# Mutating an antibody Fv against a Linum S-protein homolog

The target is an S-protein homolog from Linum: MVIHKKLQFAAVLLATVVAALATNQPDNLPNELTVHVISNLRDKILIVHCQSESFDLGARVLEIGRGFSWGFRRKFNTHFRCDLAVEDKRLTVDAFVNGGTYRKYIYVRDSGVYGEDLIAVWRQI

The starting Fv, numbered sequentially along each chain: VH: EVQLVESGGGLVQPGGSLRLSCAASGFTFTSGDMHWVRQAPGKGLEWVASIDPYFGWTSYADSVKGRFTISADTSKNTAYLQMNSLRAEDTAVYYCARETNVDEEVRASTGRLGYWGQGTLVTVSS VL: DIQMTQSPSSLSASVGDRVTITCRASQSINNYVAWYQQKPGKAPKLLIYSASSLQSGVPSRFSGSRSGTDFTLTISSLQPEDFATYYCQQFNNPYNTITFGQGTKVEIK

Backbone model:
Amino acid sequence: MVIHKKLQFAAVLLATVVAALATNQPDNLPNELTVHVISNLRDKILIVHCQSESFDLGARVLEIGRGFSWGFRRKFNTHFRCDLAVEDKRLTVDAFVNGGTYRKYIYVRDSGVYGEDLIAVWRQI
Amino acid sequence: EVQLVESGGGLVQPGGSLRLSCAASGFTFTSGDMHWVRQAPGKGLEWVASIDPYFGWTSYADSVKGRFTISADTSKNTAYLQMNSLRAEDTAVYYCARETNVDEEVRASTGRLGYWGQGTLVTVSS
Amino acid sequence: DIQMTQSPSSLSASVGDRVTITCRASQSINNYVAWYQQKPGKAPKLLIYSASSLQSGVPSRFSGSRSGTDFTLTISSLQPEDFATYYCQQFNNPYNTITFGQGTKVEIK
């Protein structure tokens, strides 16, 4: 029963992402880069705080299935880092480093943080 | 040129329903949030709802939660406000507004409402 | 939610006067505060964003500043076209919500 619901939920999320890509992704300014941090936590609130040396995007509270996105133009050493908090657990990830893709997705799950592949697991003390 | 054109306002009885539309042009529709802001006659501005047209994420003022639904149709570059269970205190001019980030190096939601429509009047009266 | 207490509710001034309008946020926030001008029968117009940044096309006599939870809009030399109602606005970025102040009507003396 739980496995069926997880597969059904995952299929819905996958279809949503595929539909968004199939709608011919945004006509943003040429060379604009975007990063998307998405909460795939089952029943927990995610707090995300992303910043670079020059920009503090501020803390954001993400309920289940919600996300936070921003855009920017690539500069020589652009680097965004995000501090993630779920209950009493913390994790910091590089959301963007030079050489990254022009649309980057970061998924925060109960098991860890994912881009295309696993980025990090939640630490146990 | 950015344009926002509201429509769908009118006279409706308490408990009734109405759907507002905001037709948008002159920008990439999915690149920023759309908002509804209302103003009761002789009163100040009150934020109602917002939507991220790319992901469909929504936020609502407490005064309208459970009664109003914001949505967007990216194929028509249009945002909507479905208003149900209307009350006399919902009487207002409803503005569609758009965030702008064209003057910044980083484009993020910050509540900067740079573009506004001219509004559509909703009157809830017996 | 963050509350924005705007003062005064109205003021009378003459052309050439320096006008100051204040908003107090109920709690500490980032700099995502905006100021809008609204004339009767018209949509609001963005003047100031991020507390102190001047929107493109807005005259330089408009300025914004912050001190703690107090935000100020200043018009250095009031012009005839500046008689309007002014609103402050806070973006509560943790929850993606918006709160407006109650407004300040600037009238001719």

Every structure and every effect described here comes from computation rather than measurement.

## Heavy-chain S109R and light-chain Y32H

The call for heavy-chain S109R with light-chain Y32H is that predicted binding goes down. In the starting design, our first reference, S109 in CDR-H3 makes a backbone hydrogen bond to target R60, while Y32 in CDR-L1 only grazes target D56 and L57. The mutant cannot be placed reliably. An arginine beside R60 could bring crowding and repulsion, but neither mutation is tested alone.

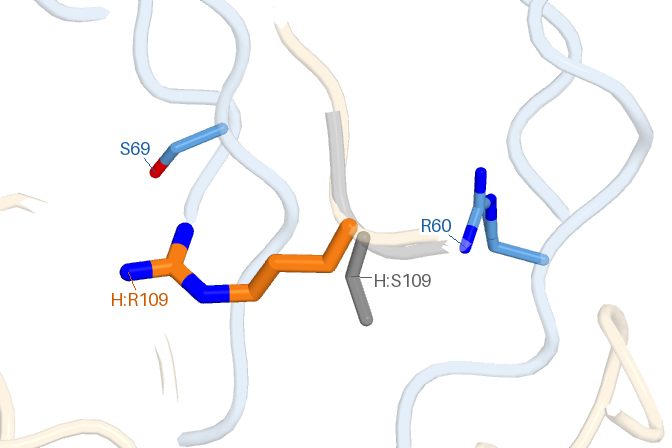
Heavy-chain S109R near target R60 and S69, with the old side chain gray, the new one orange and target residues blue. Dashes in these pictures mark polar contacts in a single prediction; a bond that most other predictions lack is treated as absent in the text.

## Heavy-chain F55S

One would expect the heavy-chain F55S mutant to bind more weakly than the reference. This CDR-H2 phenylalanine rests against H36 on a target strand. With serine there, the complex has no dependable geometry, so I can only infer that a small polar group fails to replace the ring's contact surface.

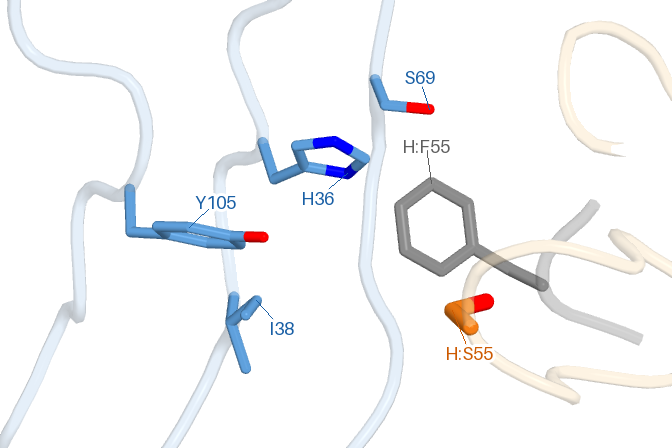
Heavy-chain F55S with target H36, I38, S69 and Y105.

## Heavy-chain T28I and light-chain N93D

For heavy-chain T28I with light-chain N93D, the predicted verdict is a severely impaired binder. T28 in CDR-H1 lies against target D27, and N93 in CDR-L3 hydrogen-bonds to the backbone of target A59 while touching R60. The mutant's placement is uncertain. Isoleucine removes a hydroxyl and aspartate removes a hydrogen-bond donor; either could matter.

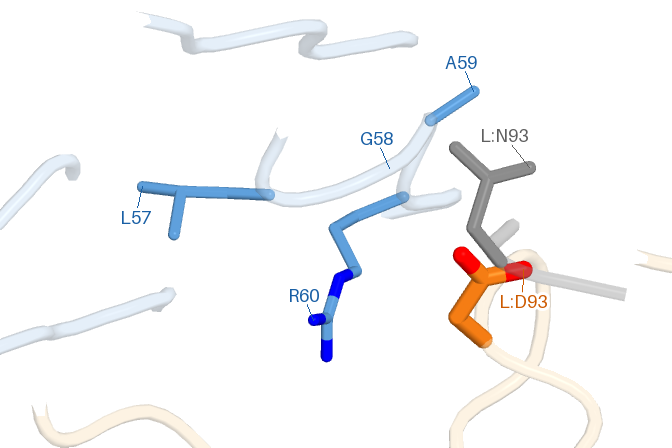
Light-chain N93D beside target L57, G58, A59 and R60.

## Heavy-chain S109P and light-chain N93V

Adding heavy-chain S109P and light-chain N93V should make predicted binding tighter, and this mutant becomes the reference. V93 gives up the hydrogen bond to target A59 and sits against G58 and R60. P109 only skims target R60, F68 and S69 in this model, and heavy-chain T28 leaves target D27. Proline may stiffen CDR-H3, and valine may fit the neighboring surface better, but their contributions cannot be separated.

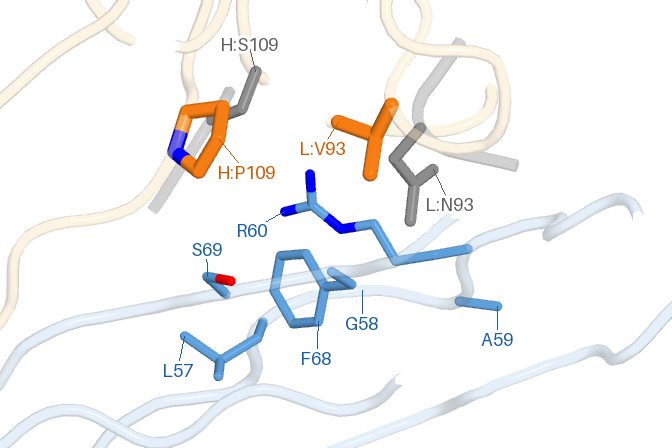
Light-chain N93V and heavy-chain S109P with target L57 to R60, F68 and S69.

## Heavy-chain D52Y and Y54E

With heavy-chain D52Y and Y54E, the call is that computed binding goes up, so both are carried forward. In CDR-H2, D52 has no consistent partner, whereas Y52 reaches target S69. Y54 lies along target R103 and hydrogen-bonds to it; E54 makes a salt bridge there instead. Heavy-chain V102 also picks up target P26. Added aromatic surface and charge pairing are both plausible sources of the gain.

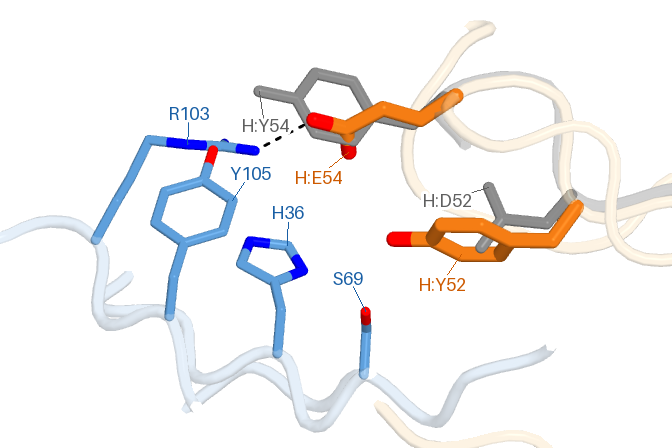
Heavy-chain Y54E and D52Y with target H36, S69, R103 and Y105.

## Heavy-chain F27N and P109V

We would expect heavy-chain F27N with P109V to bind less tightly than the reference. There, F27 in CDR-H1 covers target D27, and P109 touches target F68 and makes a backbone hydrogen bond to R60. N27 merely brushes target Q25 to D27, and V109 hardly reaches R60.

Heavy-chain T28, E54 and V102 also lose their contacts with target N28, R103 and P26, respectively. Both mutated sites loosen, so I cannot blame just one.

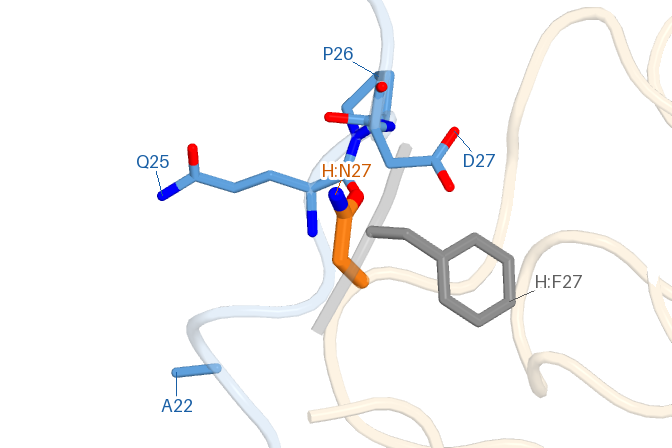
Heavy-chain F27N near target A22, Q25, P26 and D27.

## Heavy-chain V106T

The modelled verdict on heavy-chain V106T is an impaired binder. V106 in CDR-H3 nestles against target F55 and W70; threonine keeps F55 but exchanges W70 for L57. Heavy-chain W57 gains target I38, while the heavy-chain E54 salt bridge and V102 contact disappear. Since valine and threonine are similar in shape, the likely cost is putting a hydroxyl into a hydrophobic patch.

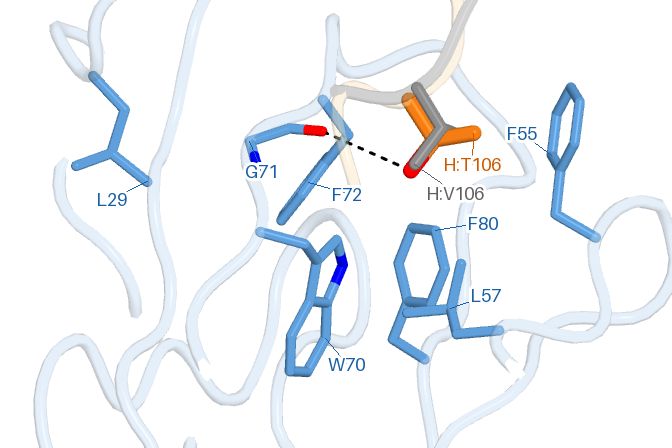
Heavy-chain V106T among target residues including F55, L57, W70 and F80.

## Heavy-chain N101Y

Introducing heavy-chain N101Y is predicted to tighten binding, giving a new reference. The CDR-H3 asparagine makes only glancing contact with target D27 and L29, whereas tyrosine settles against D27. Its broad ring and polar tip probably suit this acidic loop. The gain comes despite loss of the salt bridge between heavy-chain E54 and target R103, suggesting that this pair is dispensable.

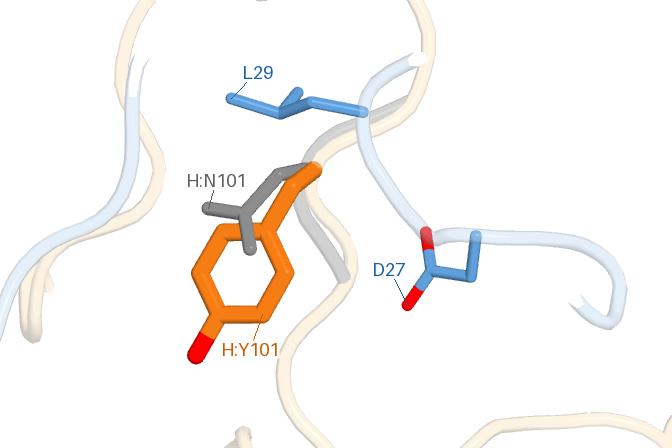
Heavy-chain N101Y beside target D27 and L29.

## Heavy-chain Y101L

For heavy-chain Y101L, the prediction is that binding goes down. Leucine keeps tyrosine's contact with target D27 and adds L29, and the heavy-chain E54 salt bridge returns. Heavy-chain R107 gains a hydrogen bond to the target D27 backbone but no longer lies snugly against E32. These contacts do not readily explain the loss. With both asparagine and leucine behind tyrosine, I suspect ring shape or the hydroxyl matters more than hydrophobicity alone.

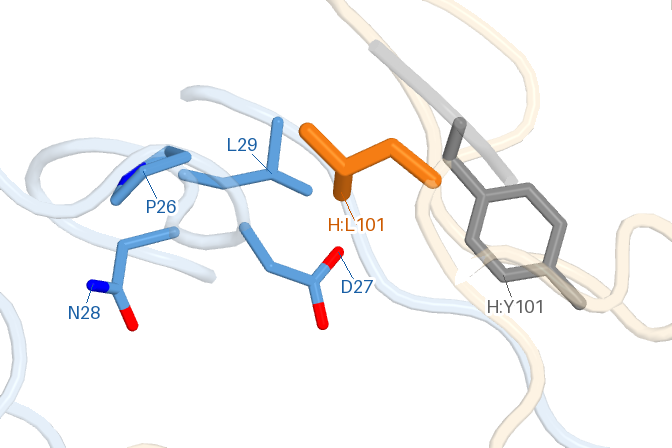
Heavy-chain Y101L with target P26, D27, N28 and L29.

## Heavy-chain W57F

One would expect heavy-chain W57F to weaken binding relative to the reference. The CDR-H2 tryptophan spans target I38, R66, G67 and F68; phenylalanine keeps the R66 to F68 stretch but misses I38. Elsewhere, heavy-chain E54 regains target R103 and heavy-chain F55 meets target Y105, while heavy-chain R107 leaves target L29. The larger indole seems better able to bridge the neighboring target strands.

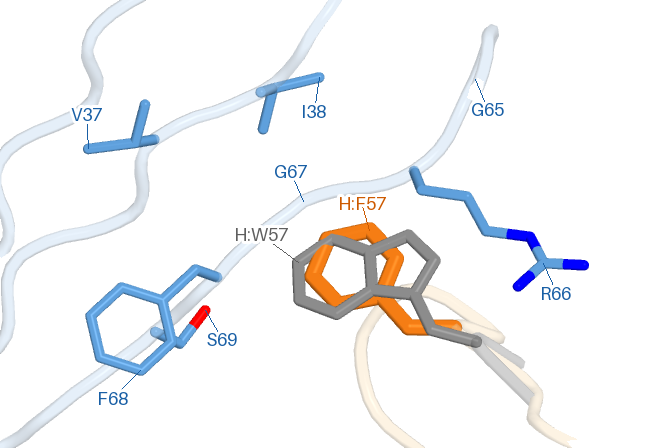
Heavy-chain W57F against target V37, I38 and G65 to S69.

## Heavy-chain F55I and E105T

The computed verdict for heavy-chain F55I with E105T is a much poorer binder. Heavy-chain F55 covers target H36 and I38, but isoleucine reaches only H36. In CDR-H3, T105 preserves glutamate's contact with target F55 and adds a backbone hydrogen bond to R73, yet cannot keep the salt bridge to K75.

Heavy-chain T28, R98 and R107 also let go of target N28, D27 and L29, respectively. Reduced aromatic coverage and lost charge pairing may both contribute.

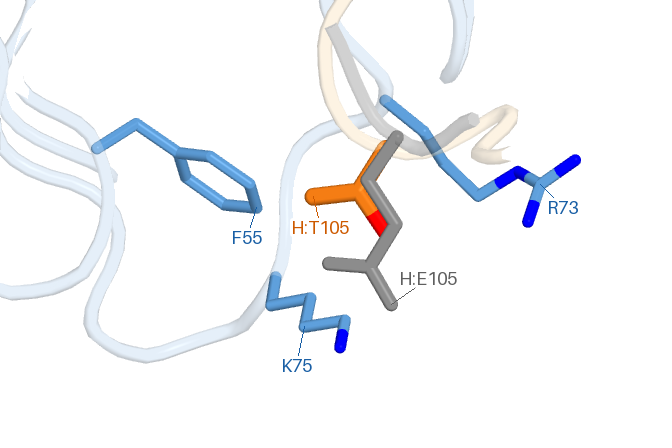
Heavy-chain E105T with target F55, R73 and K75.

## Heavy-chain E54R and V102L

Adding heavy-chain E54R and V102L should leave predicted binding about the same, and the reference stands. E54 scarcely meets target H36, whereas arginine lies against it and hydrogen-bonds to target Y105, at the price of approaching the positive K104. Position 102 stays peripheral, trading a faint contact with target D27 for one with P26. Gains and repulsion may cancel, or both positions may matter little.

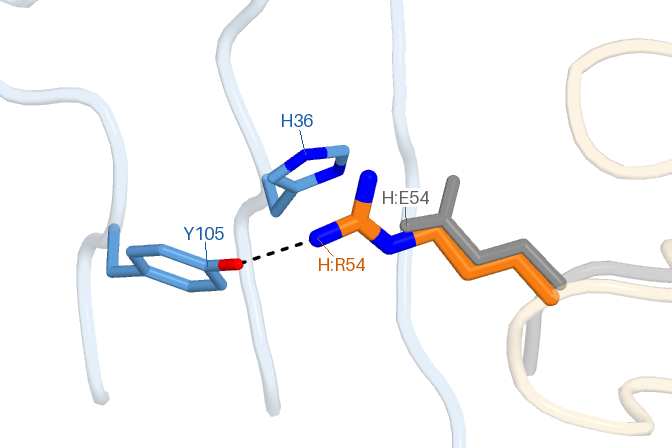
Heavy-chain E54R near target H36 and Y105.

## Heavy-chain E105W and V106R

The call on heavy-chain E105W with V106R is that predicted binding falls sharply. In the reference, both residues touch target F55, with E105 also pairing with target K75 and V106 meeting W70. The mutant yields no trustworthy arrangement. Tryptophan cannot form the salt bridge, and arginine brings length and charge to a hydrophobic site, so either could be disruptive.

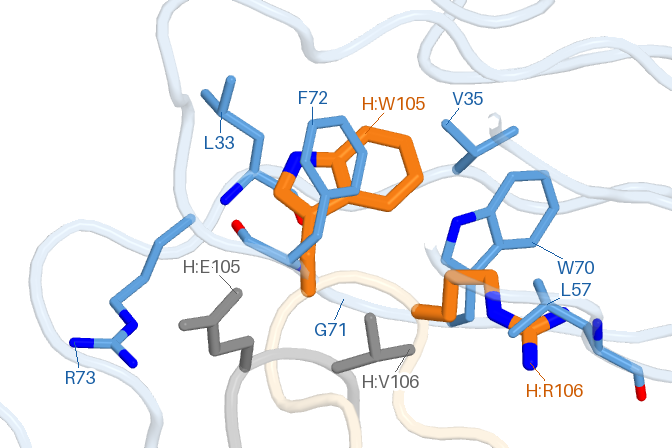
Heavy-chain V106R and E105W, laid onto the earlier design's pose, near target L57, W70, F72 and R73.

## Heavy-chain R107Q and light-chain V93Q

We would expect heavy-chain R107Q with light-chain V93Q to bind more weakly. R107 in CDR-H3 lies along target L29, E32 and G71, with a salt bridge to E32 and a backbone-to-backbone hydrogen bond to G71. Glutamine retains G71, touches N31 and bonds to the L29 backbone, but loses E32. Light-chain Q93 keeps valine's contacts and adds a hydrogen bond to the target A59 backbone.

Among other shifts, heavy-chain P109 and light-chain N96 lose their hydrogen bonds to target R60. The missing E32 salt bridge is a reasonable suspect, though this pair does not isolate it.

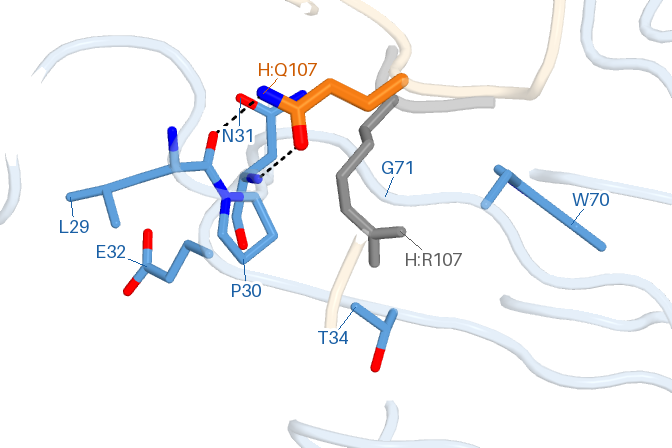
Heavy-chain R107Q with target L29 to E32, T34, W70 and G71.

## Heavy-chain R107D

For heavy-chain R107D, the predicted verdict is a greatly impaired binder. Of arginine's contacts, only the backbone bond to target G71 survives, and the Fv shifts on the target. Heavy-chain F55 and V106 gain target Y105 and F80, respectively, but heavy-chain T28 loses its hydrogen bond to target N28 and R98 its salt bridge to D27. Aspartate is short and may also be repelled by target E32.

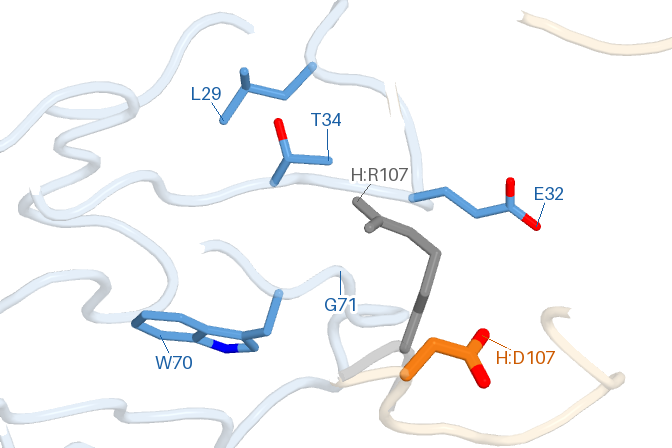
Heavy-chain R107D near target L29, E32, W70 and G71.

## Heavy-chain R107L

Introducing heavy-chain R107L should make modelled binding far weaker. Leucine holds on to target G71, backbone bond included, but loses L29 and E32. The heavy-chain T28 and R98 interactions vanish again, and new contacts from heavy-chain Y52 to target H36 and heavy-chain F55 to target Y105 do not compensate. Since a neutral side chain also fares badly, repulsion cannot be the whole story: arginine's reach and positive charge probably matter at this position.

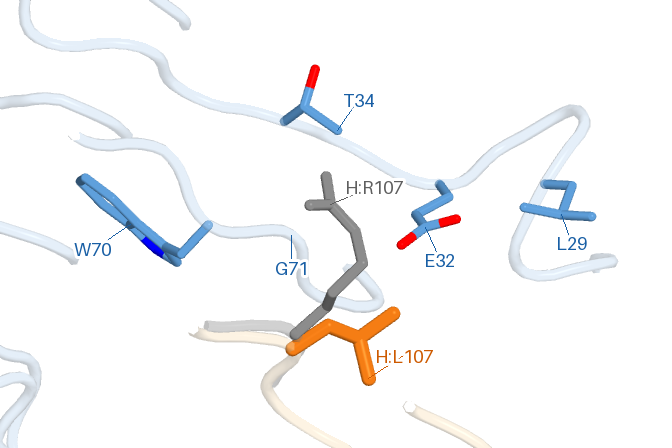
Heavy-chain R107L near target L29, E32, W70 and G71.

## Heavy-chain T100I

The call for heavy-chain T100I is that computed binding goes down. Neither threonine nor isoleucine at this CDR-H3 position touches the target consistently, so direct contacts offer no explanation. Heavy-chain R107 does lose target L29, and light-chain N96 loses its hydrogen bond to target R60, which may reflect a change in loop shape.

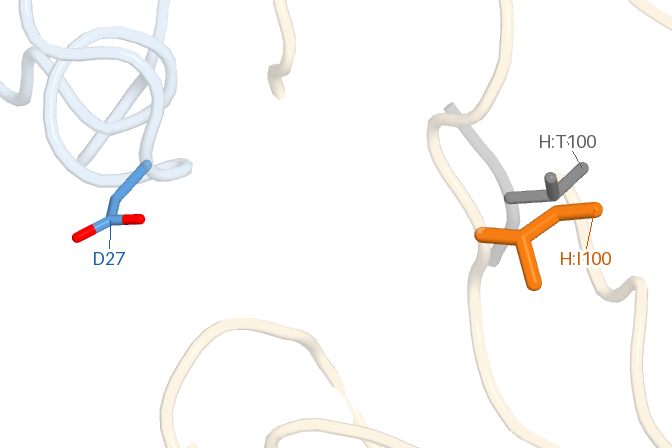
Heavy-chain T100I with target D27.

## The final design and what the target wants

The best design is the reference established with heavy-chain N101Y: VH: EVQLVESGGGLVQPGGSLRLSCAASGFTFTSGDMHWVRQAPGKGLEWVASIYPEFGWTSYADSVKGRFTISADTSKNTAYLQMNSLRAEDTAVYYCARETYVDEEVRAPTGRLGYWGQGTLVTVSS VL: DIQMTQSPSSLSASVGDRVTITCRASQSINNYVAWYQQKPGKAPKLLIYSASSLQSGVPSRFSGSRSGTDFTLTISSLQPEDFATYYCQQFNVPYNTITFGQGTKVEIK

It carries heavy-chain D52Y, Y54E, N101Y and S109P, plus light-chain N93V. It is predicted to bind far better than the start, and its interface is modelled with confidence.

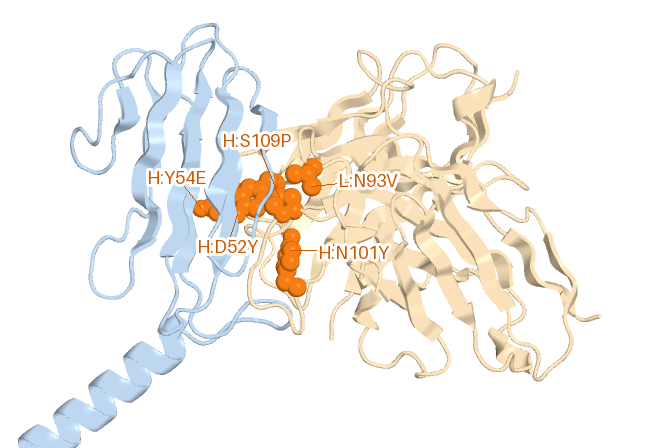
The whole final complex, with the target pale blue, the binder pale orange and side chains that differ from the start as orange spheres.

The predictions favor a CDR-H3 with arginine at heavy-chain 107, pairing with target E32 while its backbone bonds to G71. They favor a compact hydrophobic residue at heavy-chain 106 against target F55 and W70 and, less certainly, glutamate at 105 facing target K75. The target's Q25 to N28 loop is held by heavy-chain F27, T28, R98 and Y101, with tyrosine the preferred residue tried at 101.

Across the target's strands, large aromatics are favored: heavy-chain F55 over H36 and I38, and heavy-chain W57 from I38 to F68. Heavy-chain Y52 adds contact with target S69, while position 54 appears to tolerate either charge. Around target R60, the favored combination is heavy-chain P109 with light-chain V93, supported by light-chain N96 and by light-chain P94 and Y95 at target V61. Residues 52, 109 and 93 were only ever changed alongside others, so their individual value is uncertain.

In the heavy chain, the predictions argue against shrinking the aromatics at 55 and 57, making 106 polar, replacing R107, or assuming that T100 is free to change because it makes no steady contact.